# Antibody mutations at the interface with an arginine transporter

The target was an arginine transporter from Alphaproteobacteria.

Target sequence: MKTFAFAAALAVFSVPVIEAHAGPIESACLRSDRPGASRGLCGCIQNAADLTLTRGDQKQAARFFRDPHEAQEVRQSDRRRDAAFWERYRRFGATAEAFCS

Starting Fv, with heavy (HC) and light (LC) chains each numbered sequentially: VH: QVQLVQSGAEVKKPGASVKVSCKASGYTTSIITIHWVRQAPGQGLEWMGYIVMHNGDTKYHQNFKDRVTMTRDTSISTAYMELSRLRSDDTAVYYCARRDWFGAGSGGFDYWGQGTTVTVSS VL: DIVMSQSPSSLSASVGDRVTITCKSSQSLLYSYNGYYRLAWYQQKPGKSPKLLIYYAKFLQSGVPDRFSGSGSGTDFTLTISSLQPEDFATYYCQQFYSGTTFGQGTKLEIK

A model of the two together, with the target as the first chain:
């Protein structure tokens, strides 16, 4: 009499490894020449950006780590869009200081 | 507007230590790193090191590595520089300075404390 | 350390003169990724903290008069004051921030 063993098929779920993509601020910060830049600090600054800046704003602000003169041009701009962005950017700076200092 | 306010002048004997404070104040401050720079009488500017306010990480110039300690107290937004085993040639004005870190300006030292005179004499 | 050499060590000039001060680094300060030189210029008056004038070799800090200008490339940099004013008599420092930070020894600008 042959015994049938039911092998329970273990469904191995391939859980997709969702790589946490560094946001644009964290990436620019880590590649920057800023003294003291680290994963801890740059990650904290990214969290402040997520609370204060739109996705488009973050791309613009990330360029400032490479080209701070561009930031000065936006700050001095007469355009309403640039003035509105600069107000959000100042709030980003204040939020980063509160979170990361 | 950002201000860096340093502790008052100190007179020390050789072999002693000095601890200079630098308090960041202002309505909205963005102080990520504090650098320390000294200037002996009639001499130029000499960079000593920095501290990261967030986590206390430091980098010291090789000339001070054995004698300098930089610390901070984030609850009062204050950085400290302590120099030990003082010699007469440590007589100088000691400055704290903020590097413009967020790229909105220069990346240079755009805010400086008023300086703290340390005199080392026997 | 990157050595920063300024010349002259001191300079006498009159109000209205054009003044140039030079700074030479022991290696290139070019950050090739964005094409900017990691060099700044500072003004310091007796008993006062330094004041940032010029960053990335050529850009004027906010609030600095446009009679100040910076130029240069590679290892050779110049600060120019196009028409000297009474308030410009001070000591001037260059600074590299390419690798760590070092200052030039300073140039004292005096009234003639």
């Amino acid at each position: 009499m042959k015994t049938f063993a039911f092998a329970a098929a273990l469904a191995v779920f391939s859980v997709p490894v969702i790589e946490a993509h560094a946001g644009p601020i964290e990436s620019a910060c880590l590649r920057s020449d800023r003294p003291g830049a680290s994963r801890g600090l740059c990650g904290c600054i990214q969290n402040a950006a997520d609370l204060t800046l739109t996705r488009g704003d973050q791309k613009q602000a990330a360029r400032f780590f490479r080209d701070p003169h561009e930031a000065q041009e936006v700050r001095q701009s007469d355009r309403r869009r640039d003035a509105a962005f600069w107000e959000r950017y100042r709030r980003f700076g204040a939020t980063a200081e509160a979170f990361c200092s | 507007q950002v201000q860096l306010v340093q502790s008052g002048a100190e007179v020390k004997k050789p072999g002693a230590s000095v601890k200079v404070s630098c308090k960041a104040s202002g309505y909205t401050t963005s102080i990520i790193t504090i650098h320390w720079v000294r200037q002996a009488p009639g001499q130029g500017l000499e960079w000593m090191g920095y501290i990261v306010m967030h986590n206390g990480d430091t980098k010291y110039h090789q000339n001070f590595k054995d004698r300098v300690t930089m610390t901070r107290d984030t609850s009062i937004s204050t950085a400290y520089m302590e120099l030990s085993r003082l010699r007469s040639d440590d007589t100088a004005v000691y400055y704290c300075a903020r590097r413009d870190w967020f790229g909105a300006g220069s990346g240079g030292f755009d805010y400086w404390g008023q300086g703290t005179t340390v005199t080392v004499s026997s | 350390d990157i050595v920063m050499s300024q010349s002259p060590s001191s300079l006498s000039a009159s109000v209205g003169d054009r003044v140039t001060i030079t700074c030479k680094s022991s290696q290139s300060l070019l950050y090739s990724y964005n094409g900017y030189y990691r060099l700044a210029w500072y003004q310091q008056k007796p008993g006062k903290s330094p004041k940032l004038l010029i960053y990335y070799a050529k850009f004027l800090q906010s609030g600095v008069p446009d009679r100040f200008s910076g130029s240069g490339s590679g290892t050779d940099f110049t600060l120019t004051i196009s028409s000297l004013q009474p308030e410009d008599f001070a000591t001037y420092y260059c600074q590299q921030f390419y690798s760590g930070t070092t200052f030039g020894q300073g140039t004292k600008l005096e009234i003639k």

All structures and binding effects described here were computed predictions, not laboratory measurements.

## LC CDR2 and HC CDR3

The first mutant, LC F59E, put an acid in place of a CDR2 ring that rested against target His69. It ranked far lower than the start, which remained the current lead. No reliable pose emerged, so the cost of trading an aromatic contact for a charge could only be inferred.

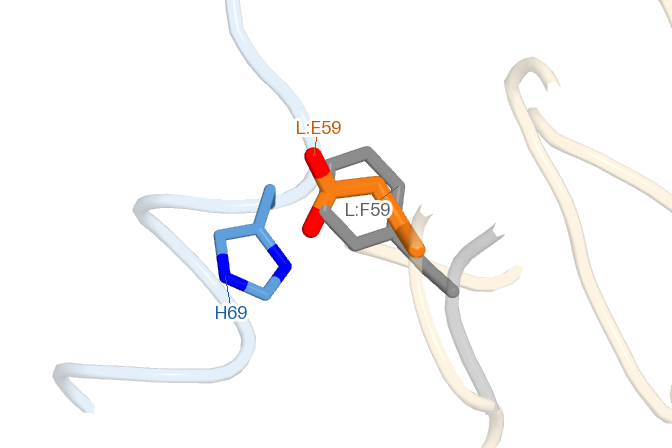
LC F59E beside target His69, with the old side chain in gray, the new one in orange and the target in blue. In every panel, a dashed line is a polar contact in that particular model; the text counts only contacts that most of the models share.

HC A104G removed the CDR3 methyl group that touched target Trp86. Predicted binding was essentially unchanged. The glycine only grazed the target, while LC Tyr31 picked up target Asp33, suggesting that the methyl contact was minor or easily offset. Alanine stayed.

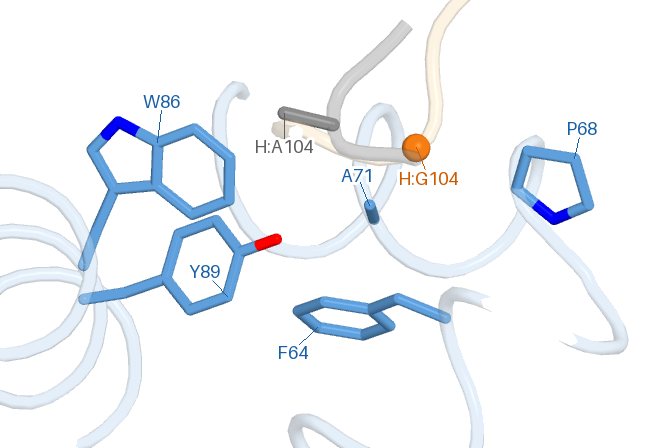
HC A104G with target Phe64, Pro68, Ala71, Trp86 and Tyr89.

## HC loops along the target's C-terminal helix

HC T28L changed a CDR1 threonine that had no consistent contact with the target. This mutant was expected to be a much stronger binder and became the current lead. The leucine lay against target Gly93 and Glu97, and neighboring HC Tyr27 now met target Arg90 and Gly93, hydrogen bonding to the arginine's backbone. Glycine leaves an exposed patch on a helix, which leucine probably covered well.

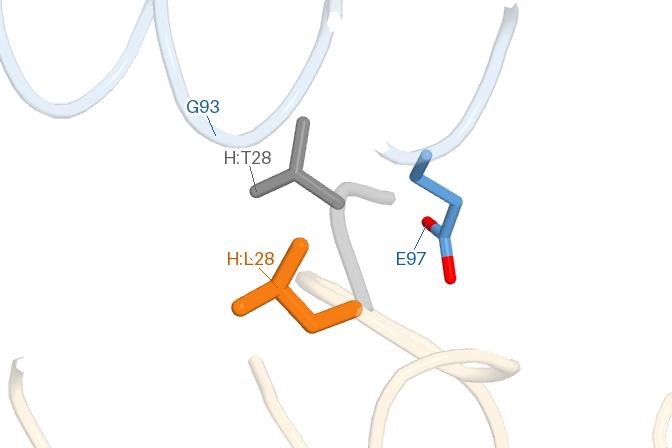
HC T28L near target Gly93 and Glu97, with the old binder overlaid on the new pose.

In CDR3, HC F102I replaced a ring nestled among target Ile45, Tyr89, Phe92, Gly93 and Ala96. The mutation was predicted to weaken binding greatly. Isoleucine only brushed target Arg34 and Ile45, and HC Tyr27 lost target Gly93. Hydrophobicity alone was apparently insufficient for a site that suited a longer, flatter side chain.

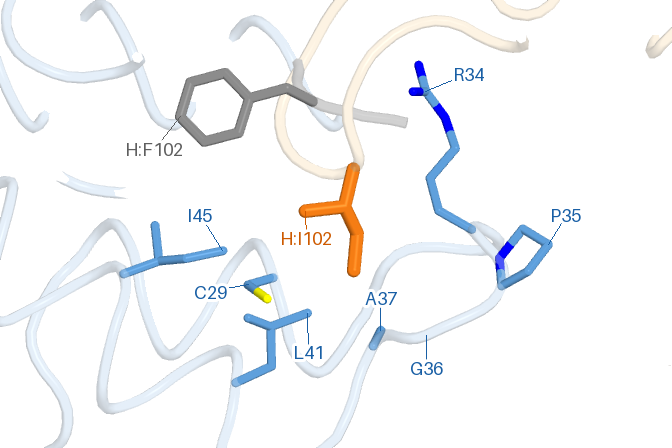
HC F102I with target residues including Arg34, Pro35, Leu41 and Ile45.

Next door, HC G103W added bulk where glycine had skimmed target Arg34, Phe64, Pro68, Ala71 and Tyr89. It ranked about level with the current lead and was not kept. The indole did reach target Trp86 and Tyr89, but losing glycine's backbone freedom may have canceled the benefit.

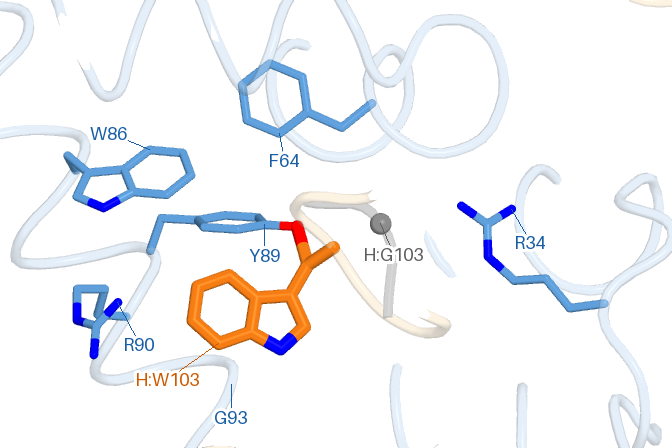
HC G103W with target residues including Phe64, Trp86 and Tyr89.

HC I31N placed a polar amide where a CDR1 isoleucine had leaned on target Ala96 and Glu97. The result was expected to be a far weaker binder. Asparagine scarcely reached either residue. The HC Tyr27 hydrogen bond also disappeared, as did contacts from HC Leu28 to target Glu97 and LC Tyr55 to target Gln72. A nonpolar side chain here probably helped seat the whole loop.

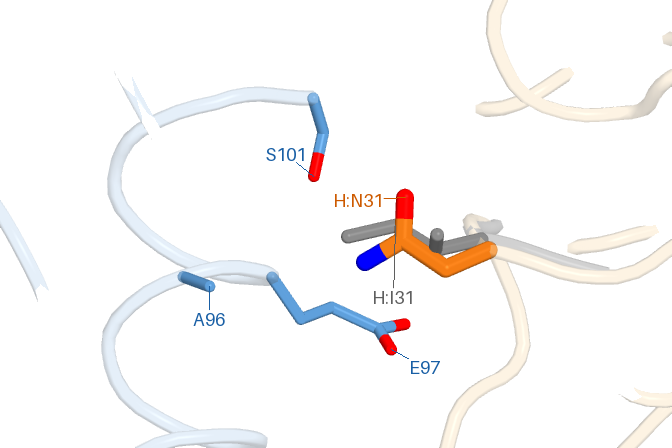
HC I31N with target Ala96, Glu97 and Ser101.

## The LC contact patch and HC CDR1

LC Y36P removed a CDR1 tyrosine that hydrogen bonded to target Asp67 and lay against both it and target His69. This mutant ranked far below the current lead. Proline made only a glancing contact with target Arg66, and HC Tyr27 and HC Ser30 lost hydrogen bonds. Either the missing phenol or proline's backbone restriction could have been responsible.

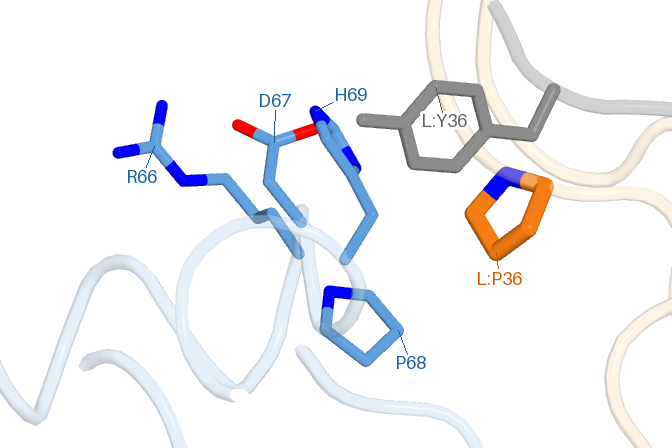
LC Y36P with target Arg66, Asp67, Pro68 and His69.

HC L28N exchanged the leucine on target Gly93 and Glu97 for a polar residue of similar size. Binding was predicted to weaken. Asparagine made a backbone hydrogen bond to target Glu97, but HC Ser30 lost its own, and HC Tyr27 lost its hydrogen bond and its contact with target Gly93. With threonine also ranking below leucine, the position seemed to prefer a nonpolar surface.

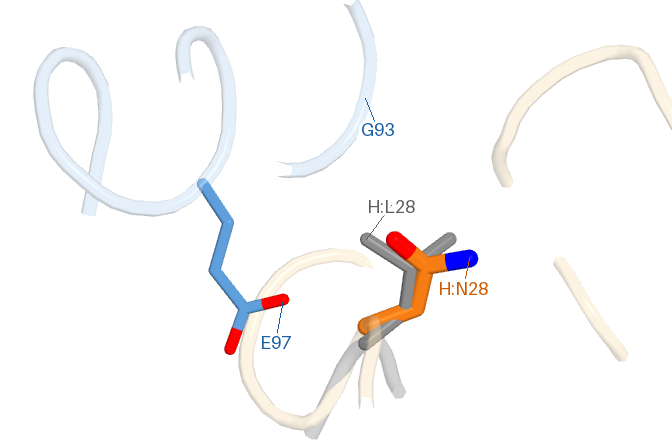
HC L28N with target Gly93 and Glu97.

LC F59P again replaced the ring beside target His69, and the mutant ranked lower than the current lead. Proline still touched the histidine, yet HC Leu28 came away from target Gly93 and Glu97. The local contact did not explain the drop, though a change in loop shape might have shifted the antibody's seating.

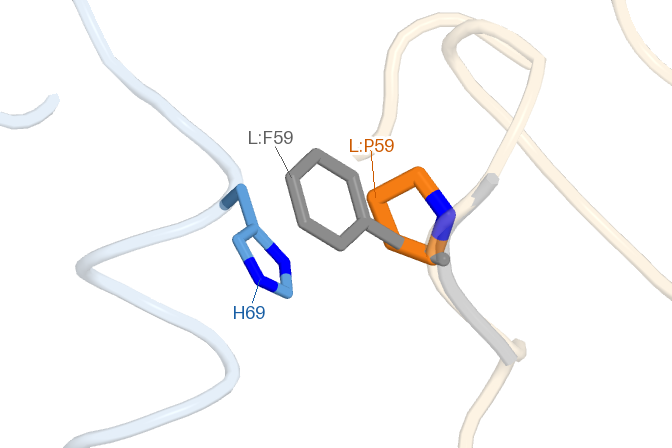
LC F59P beside target His69.

LC Y31D substituted an acid for a CDR1 tyrosine resting on target Asp33. It was expected to bind about as well as the current lead and was not adopted. The new aspartate found no lasting partner, while HC Tyr27 gained target Ala94. The LC ring's contact therefore looked dispensable.

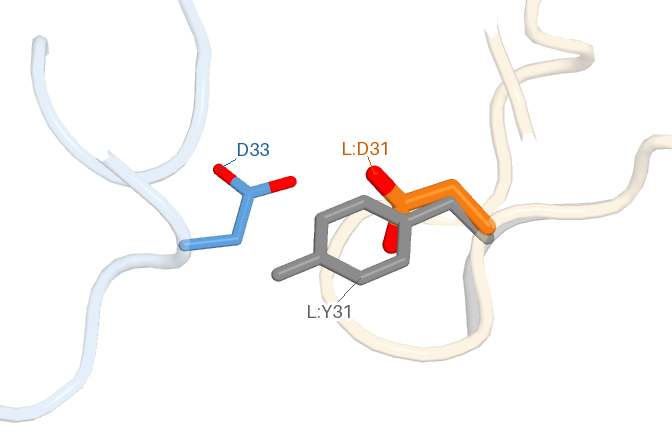
LC Y31D beside target Asp33.

HC T29I altered a CDR1 residue whose backbone hydrogen bonded to target Glu97. The mutation was predicted to weaken binding. That bond survived and HC Ser30 settled against target Ser101, but HC Tyr27 lost its hold on target Arg90 and Gly93. Threonine may have supported a loop shape that the larger isoleucine disturbed.

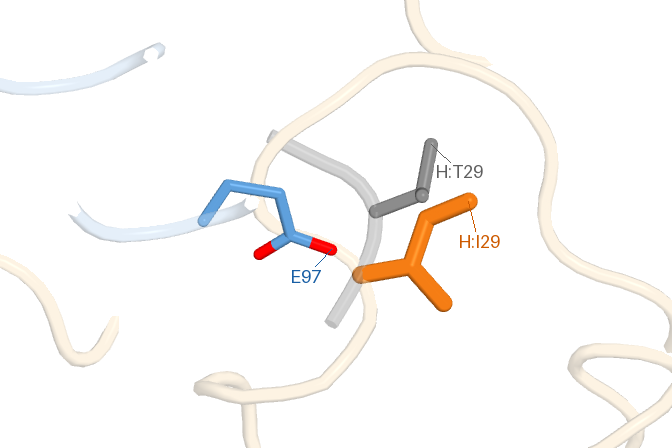
HC T29I beside target Glu97.

HC S30R lengthened a serine that touched target Glu97, hydrogen bonded to it through both backbone and side chain, and also bonded to target Ser101. It ranked higher and became the current lead. Arginine kept these interactions except the side-chain bond to the glutamate, and HC Ile31 gained a backbone bond to that same residue. No salt bridge appeared, so better backbone alignment, perhaps aided by general charge attraction, was a plausible reason.

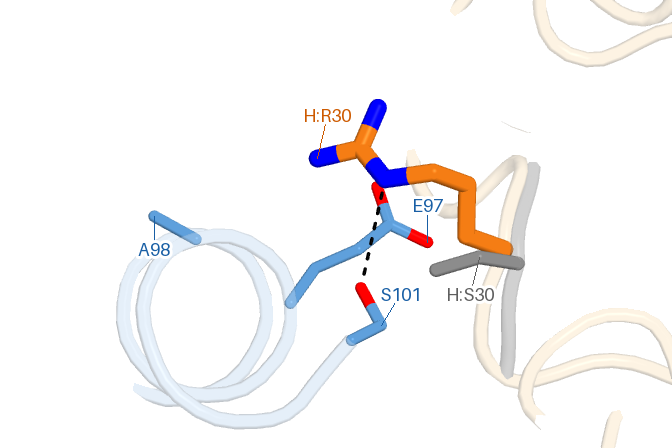
HC S30R with target Glu97, Ala98 and Ser101.

HC I31S + LC Y36N + LC F59T put small polar residues at positions that had contacted target Ala96 and Glu97, Asp67 and His69, and His69, respectively. A much weaker binder was expected, and the complex could not be modeled with confidence. No single mutation could be blamed, although the result fitted the earlier sensitivity of each position.

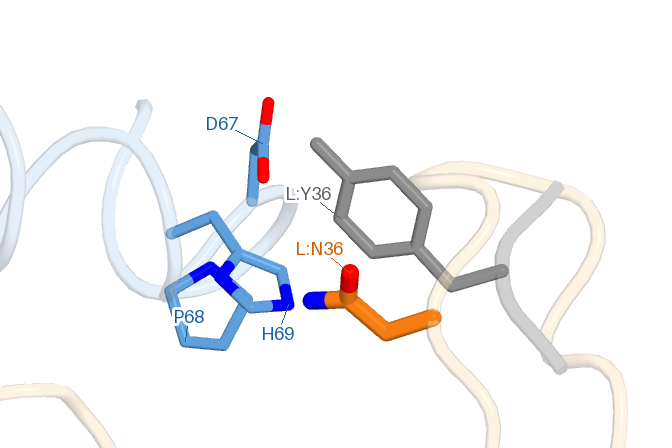
LC Y36N, one part of the combined mutant, with target Asp67, Pro68 and His69.

HC Y27R replaced the ring that lay across target Arg90 and Gly93 and bonded to the former's backbone. This mutant ranked lower. The new arginine sat close to target Arg90, so repulsion probably compounded the loss of the ring. Nearby, HC Leu28 gained a backbone bond to target Glu97, while HC Arg30 traded its hydrogen bond to target Ser101 for simple contact.

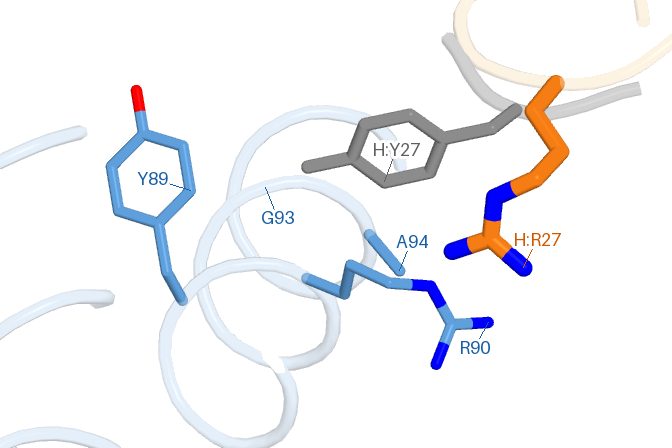
HC Y27R with target Tyr89, Arg90, Gly93 and Ala94.

## Around the target's Pro35 loop

HC D57E extended a CDR2 aspartate that had no regular partner on the target. Predicted binding hardly moved, and the current lead was retained. Glutamate's extra length allowed a hydrogen bond to the backbone of target Gly36, but that bond may have been worth little more than those to water it replaced.

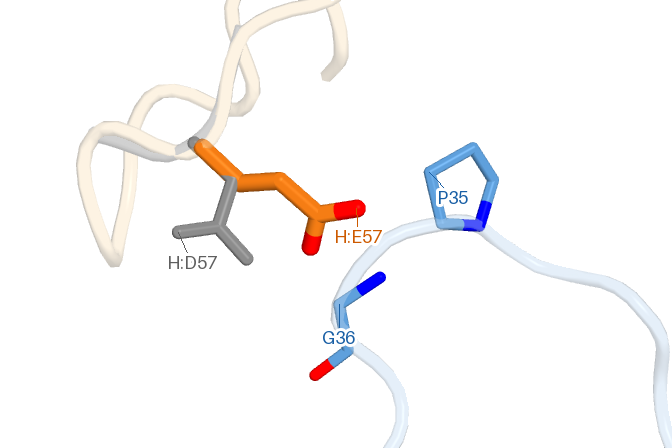
HC D57E with target Pro35 and Gly36.

The same mutation reappeared in HC I31L + HC D57E + LC Y33R. Beforehand, HC Ile31 touched target Ala96 and Glu97, HC Asp57 was unengaged, and LC Tyr33 in CDR1 lay against target Arg66 with a backbone hydrogen bond. The combination was predicted to strengthen binding and became the current lead.

HC Leu31 preserved the isoleucine's contacts, and HC Glu57 again bonded to target Gly36. LC Arg33 switched to target Arg31, lying against it and bonding to its backbone despite their like charges. Among other shifts, HC Arg30 engaged target Glu97 and Ser101 more fully, and HC Trp101 gained target Pro35 while losing target Cys29. Since HC D57E alone had been neutral, the gain probably involved one or both of the other mutations, but their shares could not be separated.

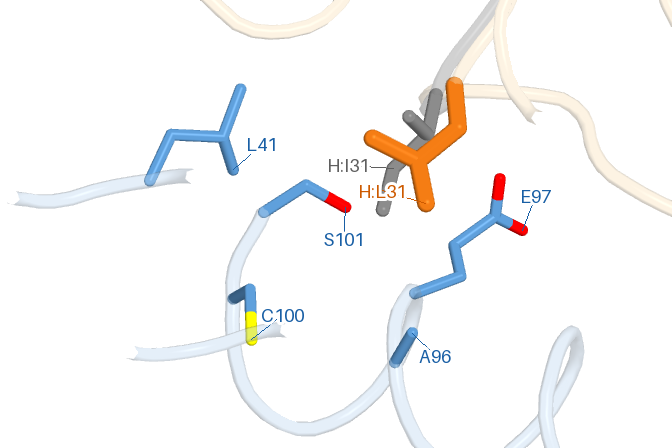
HC I31L, one part of the combined mutant, with target Leu41, Ala96, Glu97, Cys100 and Ser101.

HC T33V swapped a hydroxyl for a methyl on a CDR1 residue that by then only brushed target Pro35. It ranked about the same and was not carried forward. Valine's contact was equally faint, although HC His54 regained target Gly36. The position seemed too loosely engaged for its polarity to matter much.

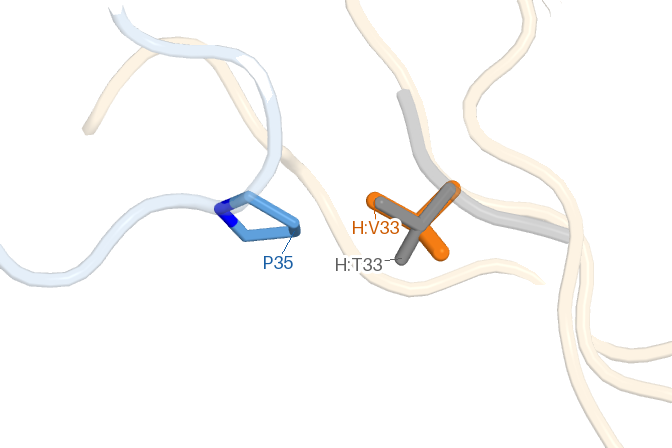
HC T33V beside target Pro35.

## The interface as a whole

The best design carried HC T28L + HC S30R + HC I31L + HC D57E + LC Y33R. It ranked far higher than the start, and its interface was predicted with confidence.

Final sequence: VH: QVQLVQSGAEVKKPGASVKVSCKASGYLTRLITIHWVRQAPGQGLEWMGYIVMHNGETKYHQNFKDRVTMTRDTSISTAYMELSRLRSDDTAVYYCARRDWFGAGSGGFDYWGQGTTVTVSS VL: DIVMSQSPSSLSASVGDRVTITCKSSQSLLYSRNGYYRLAWYQQKPGKSPKLLIYYAKFLQSGVPDRFSGSGSGTDFTLTISSLQPEDFATYYCQQFYSGTTFGQGTKLEIK

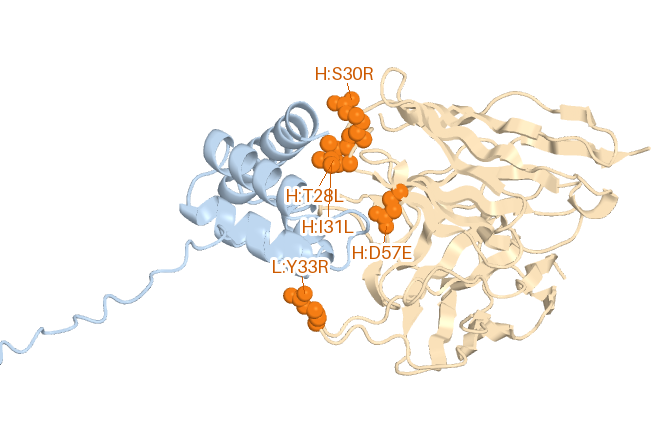
The final complex, with the target in pale blue, the binder in pale orange and side chains that differ from the start as orange spheres.

The predictions favored an HC CDR1 seated along the target helix from Arg90 to Glu97. That meant tyrosine at HC 27, leucine at HC 28, threonine over isoleucine at HC 29, arginine at HC 30 and leucine or isoleucine at HC 31, with the loop's backbone hydrogen bonding to target Glu97. In CDR3, they favored the aromatic ring of HC Phe102 against target Tyr89, Phe92, Gly93 and Ala96. HC Trp101 made broad contact around target Pro35, and LC Arg38 formed a salt bridge with target Asp33, though neither was mutated.

On the light chain, the predictions preferred aromatic residues at LC 36 and LC 59, facing target Asp67 and His69. They disfavored proline at either position, an acid at LC 59, small polar residues at HC 28 or HC 31, isoleucine at HC 102 and a positive charge at HC 27 beside target Arg90. Extra contacts at HC 57 or HC 103 brought no predicted gain on their own.